Nanobody substitutions at the interface with a HicA family toxin

The target was a bacterial HicA family toxin from a type II toxin-antitoxin system: MGNKEYPANKSYTQEEFRKIAEELGWTVSKARGKGSHYFASKEGEKGFPIPQKLKKGLQESIKKRLGLK

The starting binder was a nanobody (VHH): EVQLLESGGGEVQPGGSLRLSCAASGFTVSSSLMSWYRQAPGKQREWVSTIMPDGYDFYAESVKGRFTISRDNAKNTLYLQMSSLRAEDTAVYYCAKDADDDEESHALSGFIYWGQGTLVTVKP

This is the structural model for those sequences.
């Protein structure tokens, strides 16, 4: 379920998705070393990656996992 | 048919080490997002570590610096090297494969293949 602070029709960057995920109760981990990927996890949920390059399909997929759509 | 068989669990003293193995068949480990999860008695299953096909690895804060995820492509096997074990690490550890190998599908798919689990007990 989306909320009014994070509209579902907006595109978000990797850092914006990290902040949104953390506000919605997910923990976001960085790859070890100099990786550019983040990994979002939450107790009882399947984790998922948040890459630095966000194709349209992946944008929509992450929005769905975070409950914005 | 995807199969995941964990092994290497056992009883250890605090500060000890174990290496868990996950023998995989029906898919190529190096082409998949592979993870370890754990479940302590009475608790929800929690994420421990993930390795991406491109080799980036991730760790829950509670295990960072103590656990290392790796794989052996010739054996099609995922590993979790655990060191500096503590009582709170006691759990059944599960190997997991993301159902989708396509990056665009990872966030949509809620489906994951699980192994049977291997018990790690760290004595008080």
């Amino acid at each position: 379920m989306g909320n009014k602070e994070y509209p579902a029709n907006k595109s978000y960057t990797q850092e914006e998705f990290r902040k949104i995920a953390e506000e919605l109760g997910w923990t976001v981990s960085k790859a070890r070393g100099k990786g550019s990927h983040y990994f979002a996890s939450k107790e009882g949920e399947k984790g998922f990656p948040i890459p630095q390059k966000l194709k349209k399909g992946l944008q929509e997929s992450i929005k769905k996992r975070l409950g914005l759509k | 048919e995807v199969q995941l068989l964990e092994s290497g669990g056992g009883e250890v003293q605090p500060g000890g080490s174990l290496r868990l193995s996950c023998a995989a068949s029906g898919f190529t480990v190096s082409s998949s997002l592979m993870s370890w999860y754990r479940q302590a008695p009475g608790k929800q299953r929690e994420w421990v570590s993930t390795i991406m096909p491109d080799g980036y690895d991730f760790y829950a804060e509670s295990v960072k610096g103590r656990f290392t995820i790796s794989r052996d492509n010739a054996k099609n096997t995922l590993y979790l090297q655990m060191s500096s074990l503590r009582a709170e690490d006691t759990a059944v550890y599960y190997c997991a494969k993301d159902a989708d190998d396509d990056e665009e599908s990872h966030a949509l798919s809620g489906f994951i293949y699980w192994g049977q689990g291997t018990l790690v007990t760290v004595k008080p």

The site comprised the target's strands around Phe39 and Pro49, adjoining loops bearing Arg32, His37 and Lys46, and a helix carrying Leu58, Ser61 and Arg65. The binder's CDR2 lay along target residues 30 to 39, its CDR3 reached Lys46 and the helix, and CDR1 and the framework added further contacts. Numbering is sequential along each chain and follows no antibody scheme.

All structures and effects on binding were computed rather than measured. Each mutant carried one binder substitution and was compared with the current lead, initially the starting nanobody.

(1) D98E, in CDR3, left predicted affinity about the same. Asp98 had formed a salt bridge with target Lys46, whereas the longer glutamate paired with target Arg65. One ion pair apparently stood in for the other, amid gains and losses elsewhere, and the substitution was not kept.

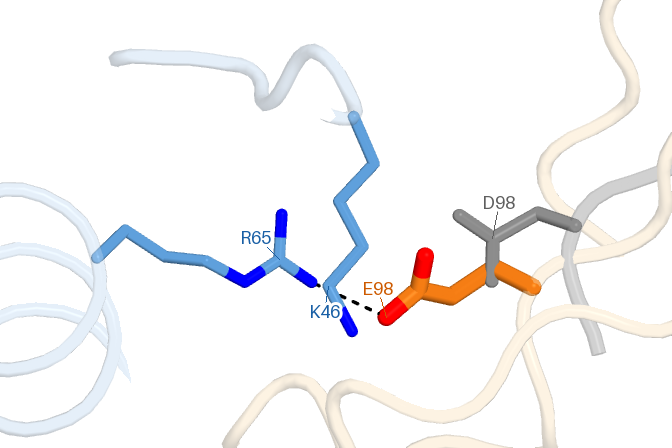
D98E with target Lys46 and Arg65, showing the old side chain in gray, the new one in orange and target residues in blue. Dashes in these pictures mark polar contacts in a single prediction; the text goes by what most predictions agree on, which may be fewer bonds.

(2) The CDR3 mutant L108V scored level with the current lead. Leucine had rested against target Ser61 and Lys64, while the shorter valine reached only Ser61, suggesting that the Lys64 contact mattered little. Leucine stayed.

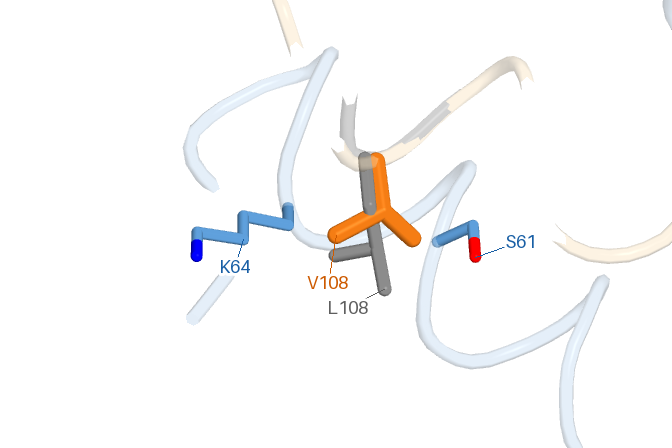
L108V beside target Ser61 and Lys64.

(3) E104Q, also in CDR3, made no appreciable difference to predicted binding. The backbone of Glu104 had hydrogen-bonded to target Ser61, but the neutral glutamine held no steady contact. A backbone bond from binder Ser109 to target Lys46 also disappeared. Both seemed dispensable, and the current lead was unchanged.

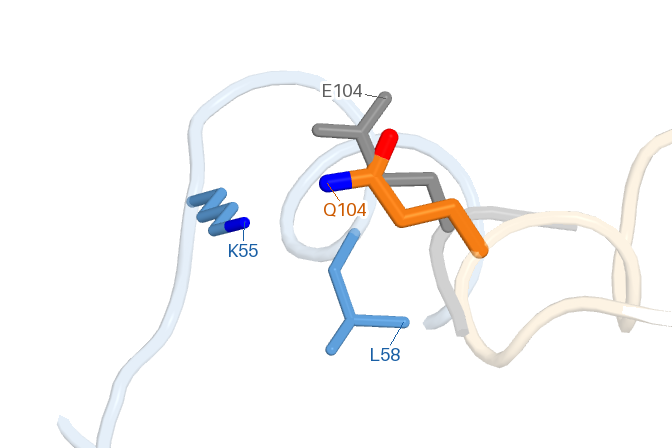
E104Q with target Lys55 and Leu58.

(4) D57G, in CDR2, was predicted to bind worse. Asp57 had held target Arg32 through a salt bridge, packing and a hydrogen bond between backbones. The mutant could not be placed reliably on the target, so loss of the charge and greater backbone flexibility were only plausible causes.

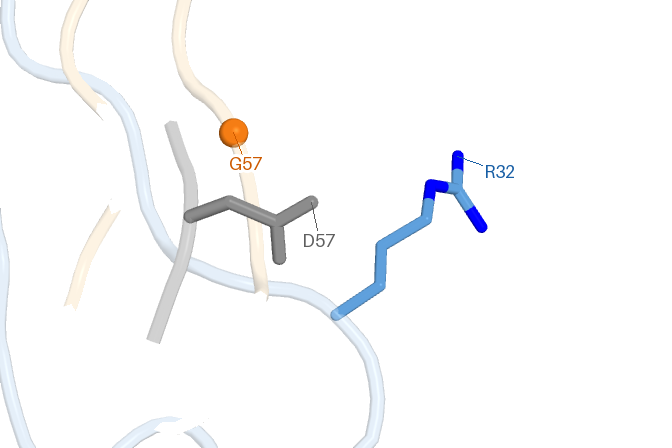
D57G beside target Arg32.

(5) With F58L, next along CDR2, predicted affinity fell sharply. The phenyl ring had lain against target Lys30, Ala31, His37, Tyr38 and Phe39. No dependable model of the mutant complex emerged, but a smaller, branched side chain would probably cover this surface less well.

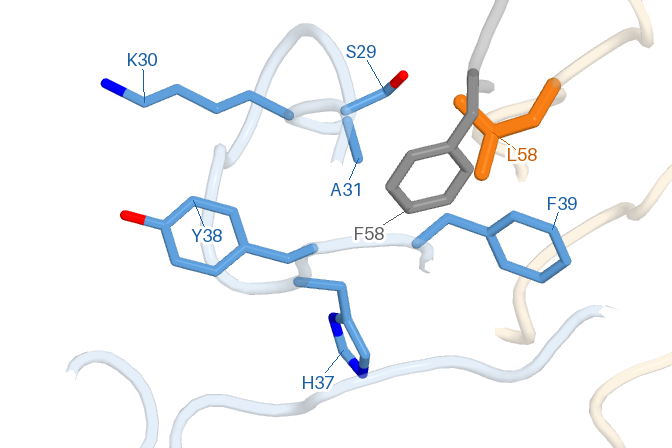
F58L with target Ser29 to Ala31 and His37 to Phe39.

(6) E103W, in CDR3, was predicted to stabilize the complex and became the current lead. Glu103 had only grazed target Pro51 and Leu58; tryptophan packed against both, as well as His37 and Pro49. An indole probably suited this largely nonpolar patch better than a carboxylate did. Among other shifts, binder Leu108 gained contacts with the target helix, while binder Asp98 lost its salt bridge.

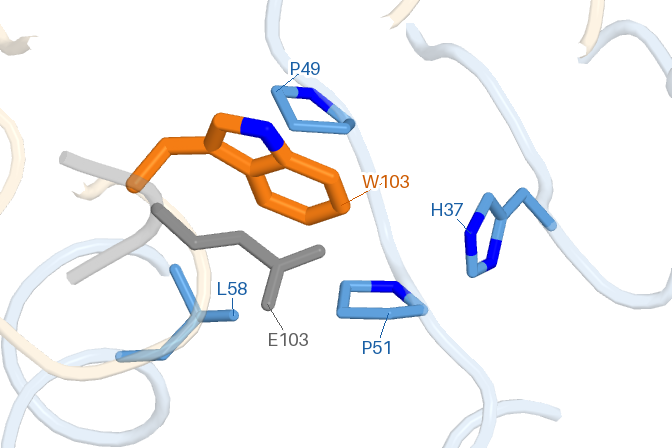
E103W with target His37, Pro49, Pro51 and Leu58.

(7) F58L, now made alongside Trp103, scored below the current lead. This time the complex could be interpreted: leucine kept most of the ring's partners but no longer reached target His37, and binder Leu33 lost contact with target Phe39. The reduced coverage probably explained the decline.

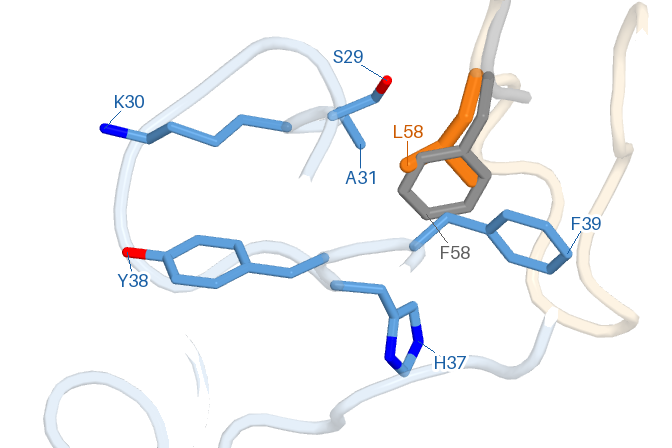
F58L with target residues including Ala31, His37 and Phe39.

(8) Predicted binding was weaker with W103V. Where the indole had spanned target His37, Pro49, Pro51 and Leu58, valine merely brushed Leu58. Nonpolar character alone thus seemed insufficient, and the benefit of tryptophan probably depended on its reach and broad face.

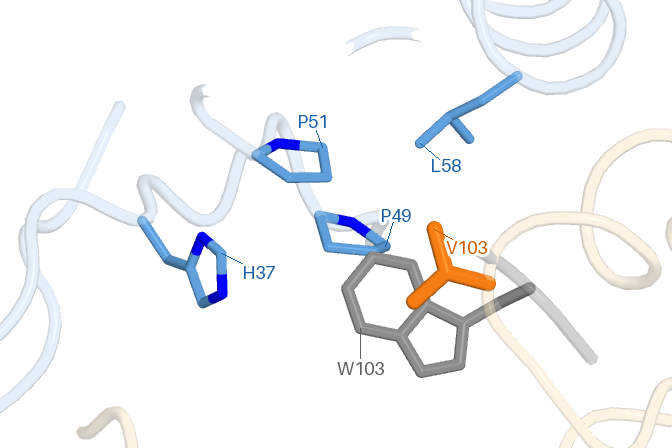
W103V with target His37, Pro49, Pro51 and Leu58.

(9) F58H was predicted to destabilize the complex. The smaller, polar ring formed hydrogen bonds with target Ser29 but gave up packing against target His37. The backbone bond between binder Asp57 and target Arg32 was lost too, and the new polar contacts apparently did not compensate.

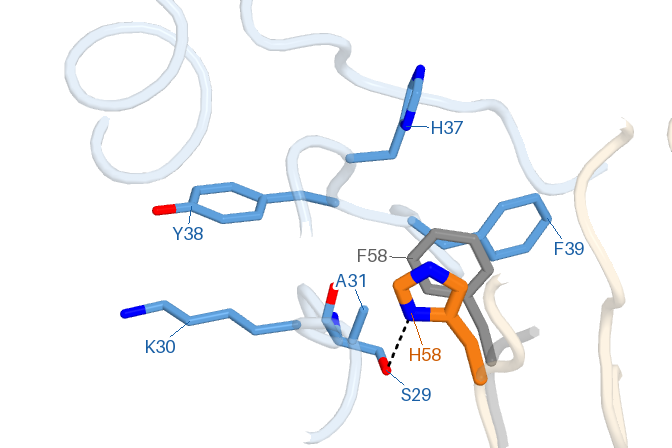
F58H with target residues including Ser29, His37 and Phe39.

(10) A107S, in CDR3, scored about the same as the current lead and was not retained. Alanine had made only glancing contact with target Gly57 and Ser61. Serine likewise skimmed Ser61, its hydroxyl finding no steady partner on the target.

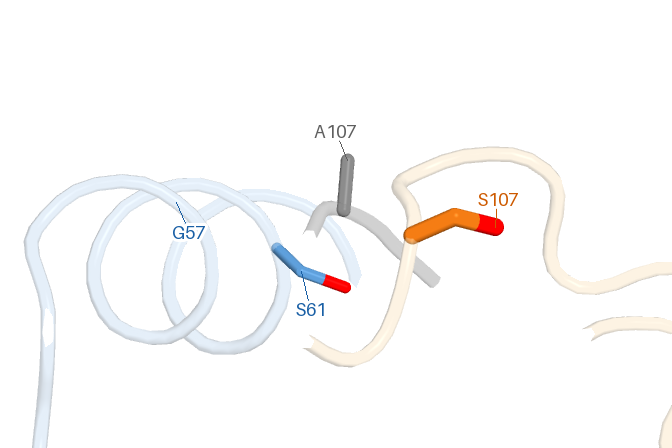
A107S near target Gly57 and Ser61.

(11) Predicted affinity was essentially unchanged by T50A, in CDR2. Both threonine and alanine packed against target Phe39, so the hydroxyl and extra methyl group appeared unnecessary. Binder Asp98 gained a salt bridge to target Arg65 without net benefit, and Thr50 stayed.

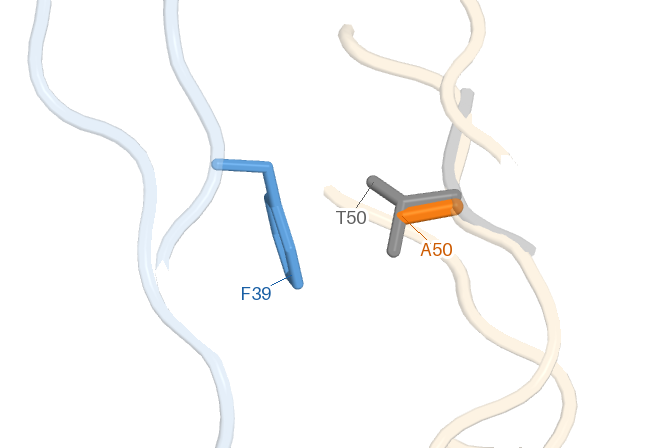
T50A beside target Phe39.

(12) F58Y was predicted to bind better and was carried forward with Trp103. Tyrosine preserved all the packing partners of phenylalanine and added a hydrogen bond to the backbone of target His37, the likely source of the gain. Nearby, binder Met52 gained contact with target Phe39, while binder Asp54 lost a hydrogen bond to target His37.

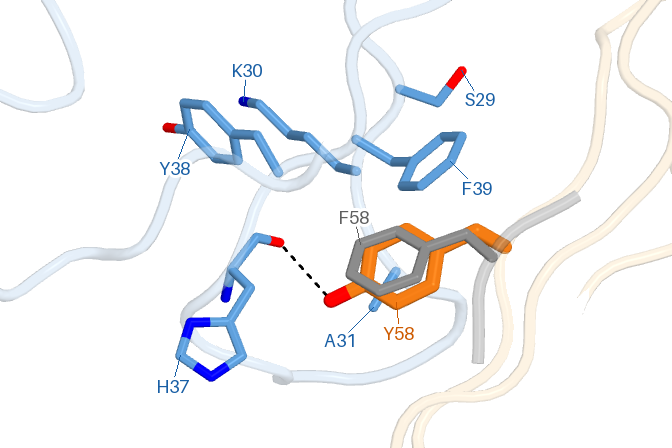
F58Y with target Ser29 to Ala31 and His37 to Phe39.

(13) Y58W scored far below the current lead. Tryptophan kept the tyrosine's contacts, including the hydrogen bond, and also reached target Ser29, so its own contacts did not explain the fall. Its bulk may have disturbed neighboring packing, since binder Leu33 and Met52 parted from target Phe39, and binder Trp47 from target Ser29.

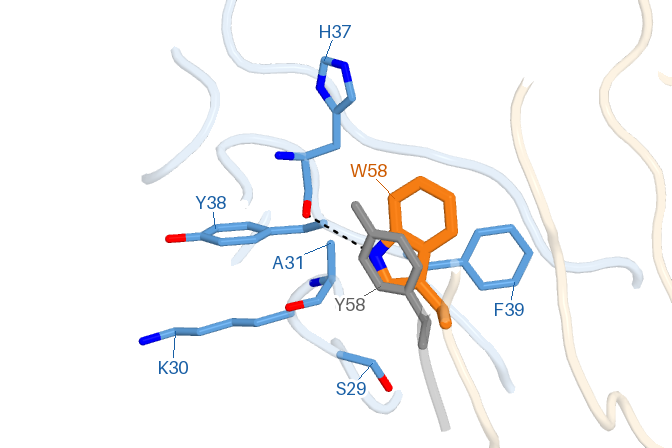
Y58W with target residues including Ser29, His37 and Phe39.

(14) With Y56S, in CDR2, predicted affinity rose, and the mutant became the current lead. Tyr56 had lain against target Ala31, Lys34 and Gly35, which serine scarcely reached. The contacts did not account for the gain, although a smaller residue may have eased crowding against this loop.

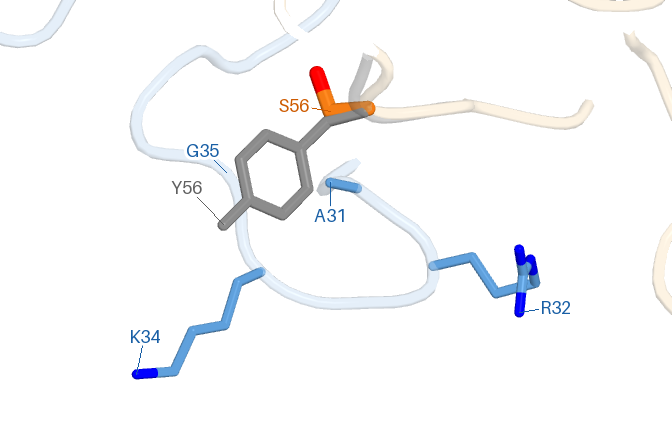
Y56S with target Ala31, Arg32, Lys34 and Gly35.

(15) Predicted binding was much weaker with Y58R. Tyrosine had supplied broad ring packing and the bond to target His37, whereas the mutant yielded no trustworthy binding arrangement. A flexible cation was presumably a poor replacement, particularly near target Lys30 and Arg32.

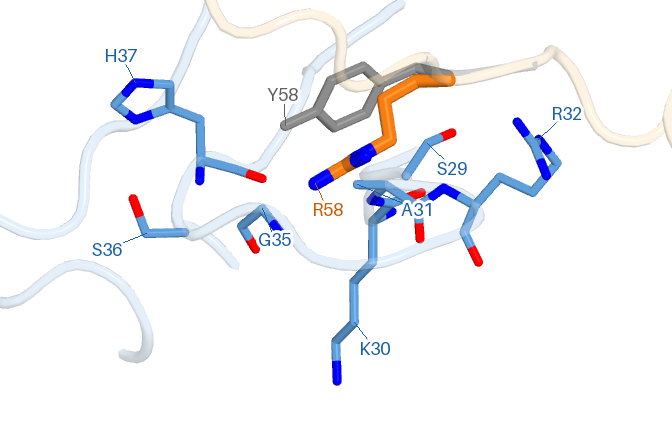
Y58R laid onto the earlier design's pose, with target residues including Lys30, Arg32 and His37.

(16) The CDR3 mutant H106W scored on a par with the current lead and was not adopted. Histidine and tryptophan each made only marginal contact with target Leu58. A larger ring seemed to offer nothing where so little target surface lay within reach.

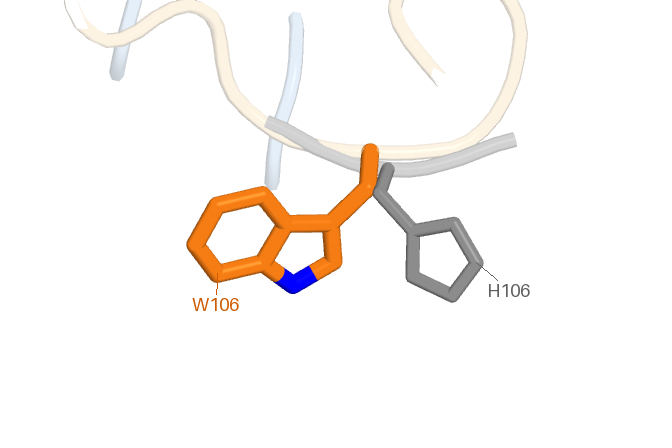
H106W, with no target residue close enough to be drawn.

(17) D57I was predicted to destabilize the complex greatly. Isoleucine preserved the backbone hydrogen bond to target Arg32 but lost the salt bridge and packing, and binder Met52 and Glu104 lost contacts with target His37. Together with D57G, this suggested that the aspartate side chain mattered beyond the backbone pairing.

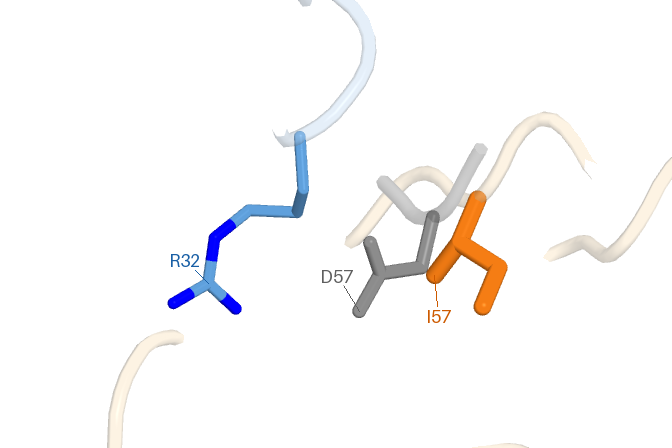
D57I beside target Arg32.

The best design overall was Y56S/F58Y/E103W, which had a confidently modelled interface and was predicted to bind far better than the starting nanobody. Its sequence was: EVQLLESGGGEVQPGGSLRLSCAASGFTVSSSLMSWYRQAPGKQREWVSTIMPDGSDYYAESVKGRFTISRDNAKNTLYLQMSSLRAEDTAVYYCAKDADDDWESHALSGFIYWGQGTLVTVKP

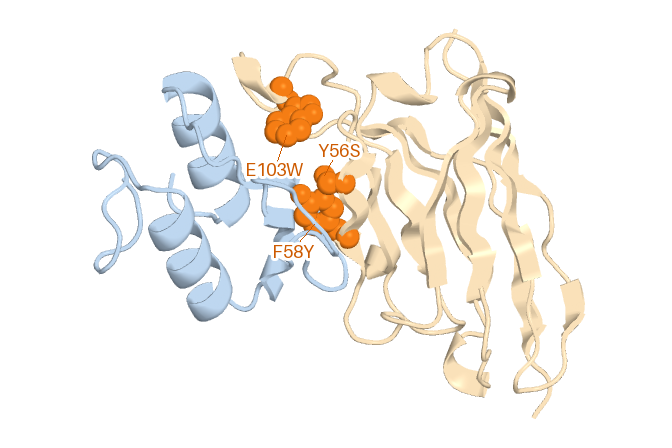
The whole final complex, with the target in pale blue, the binder in pale orange and side chains that differ from the start as orange spheres.

Overall, the predictions favored an interface built on binder positions 57, 58 and 103. Aspartate at 57 paired with target Arg32. Tyrosine at 58 covered the target surface around Ala31 and Phe39 while bonding to the His37 backbone, with phenylalanine next best. Tryptophan at 103 spread over target His37, Pro49 and Pro51, and a small serine was preferred to tyrosine at binder position 56. Binder Leu33, Trp47 and framework hydrogen bonds to target Gly44 and Gly47 completed much of the surface, though their importance went untested.

The substitutions tried at binder positions 50, 98, 104, 106, 107 and 108 were tolerated without predicted gain. The predictions disfavored glycine or isoleucine at 57, valine or glutamate at 103, and a side chain at 58 that was smaller than phenylalanine, bulkier than tyrosine or positively charged.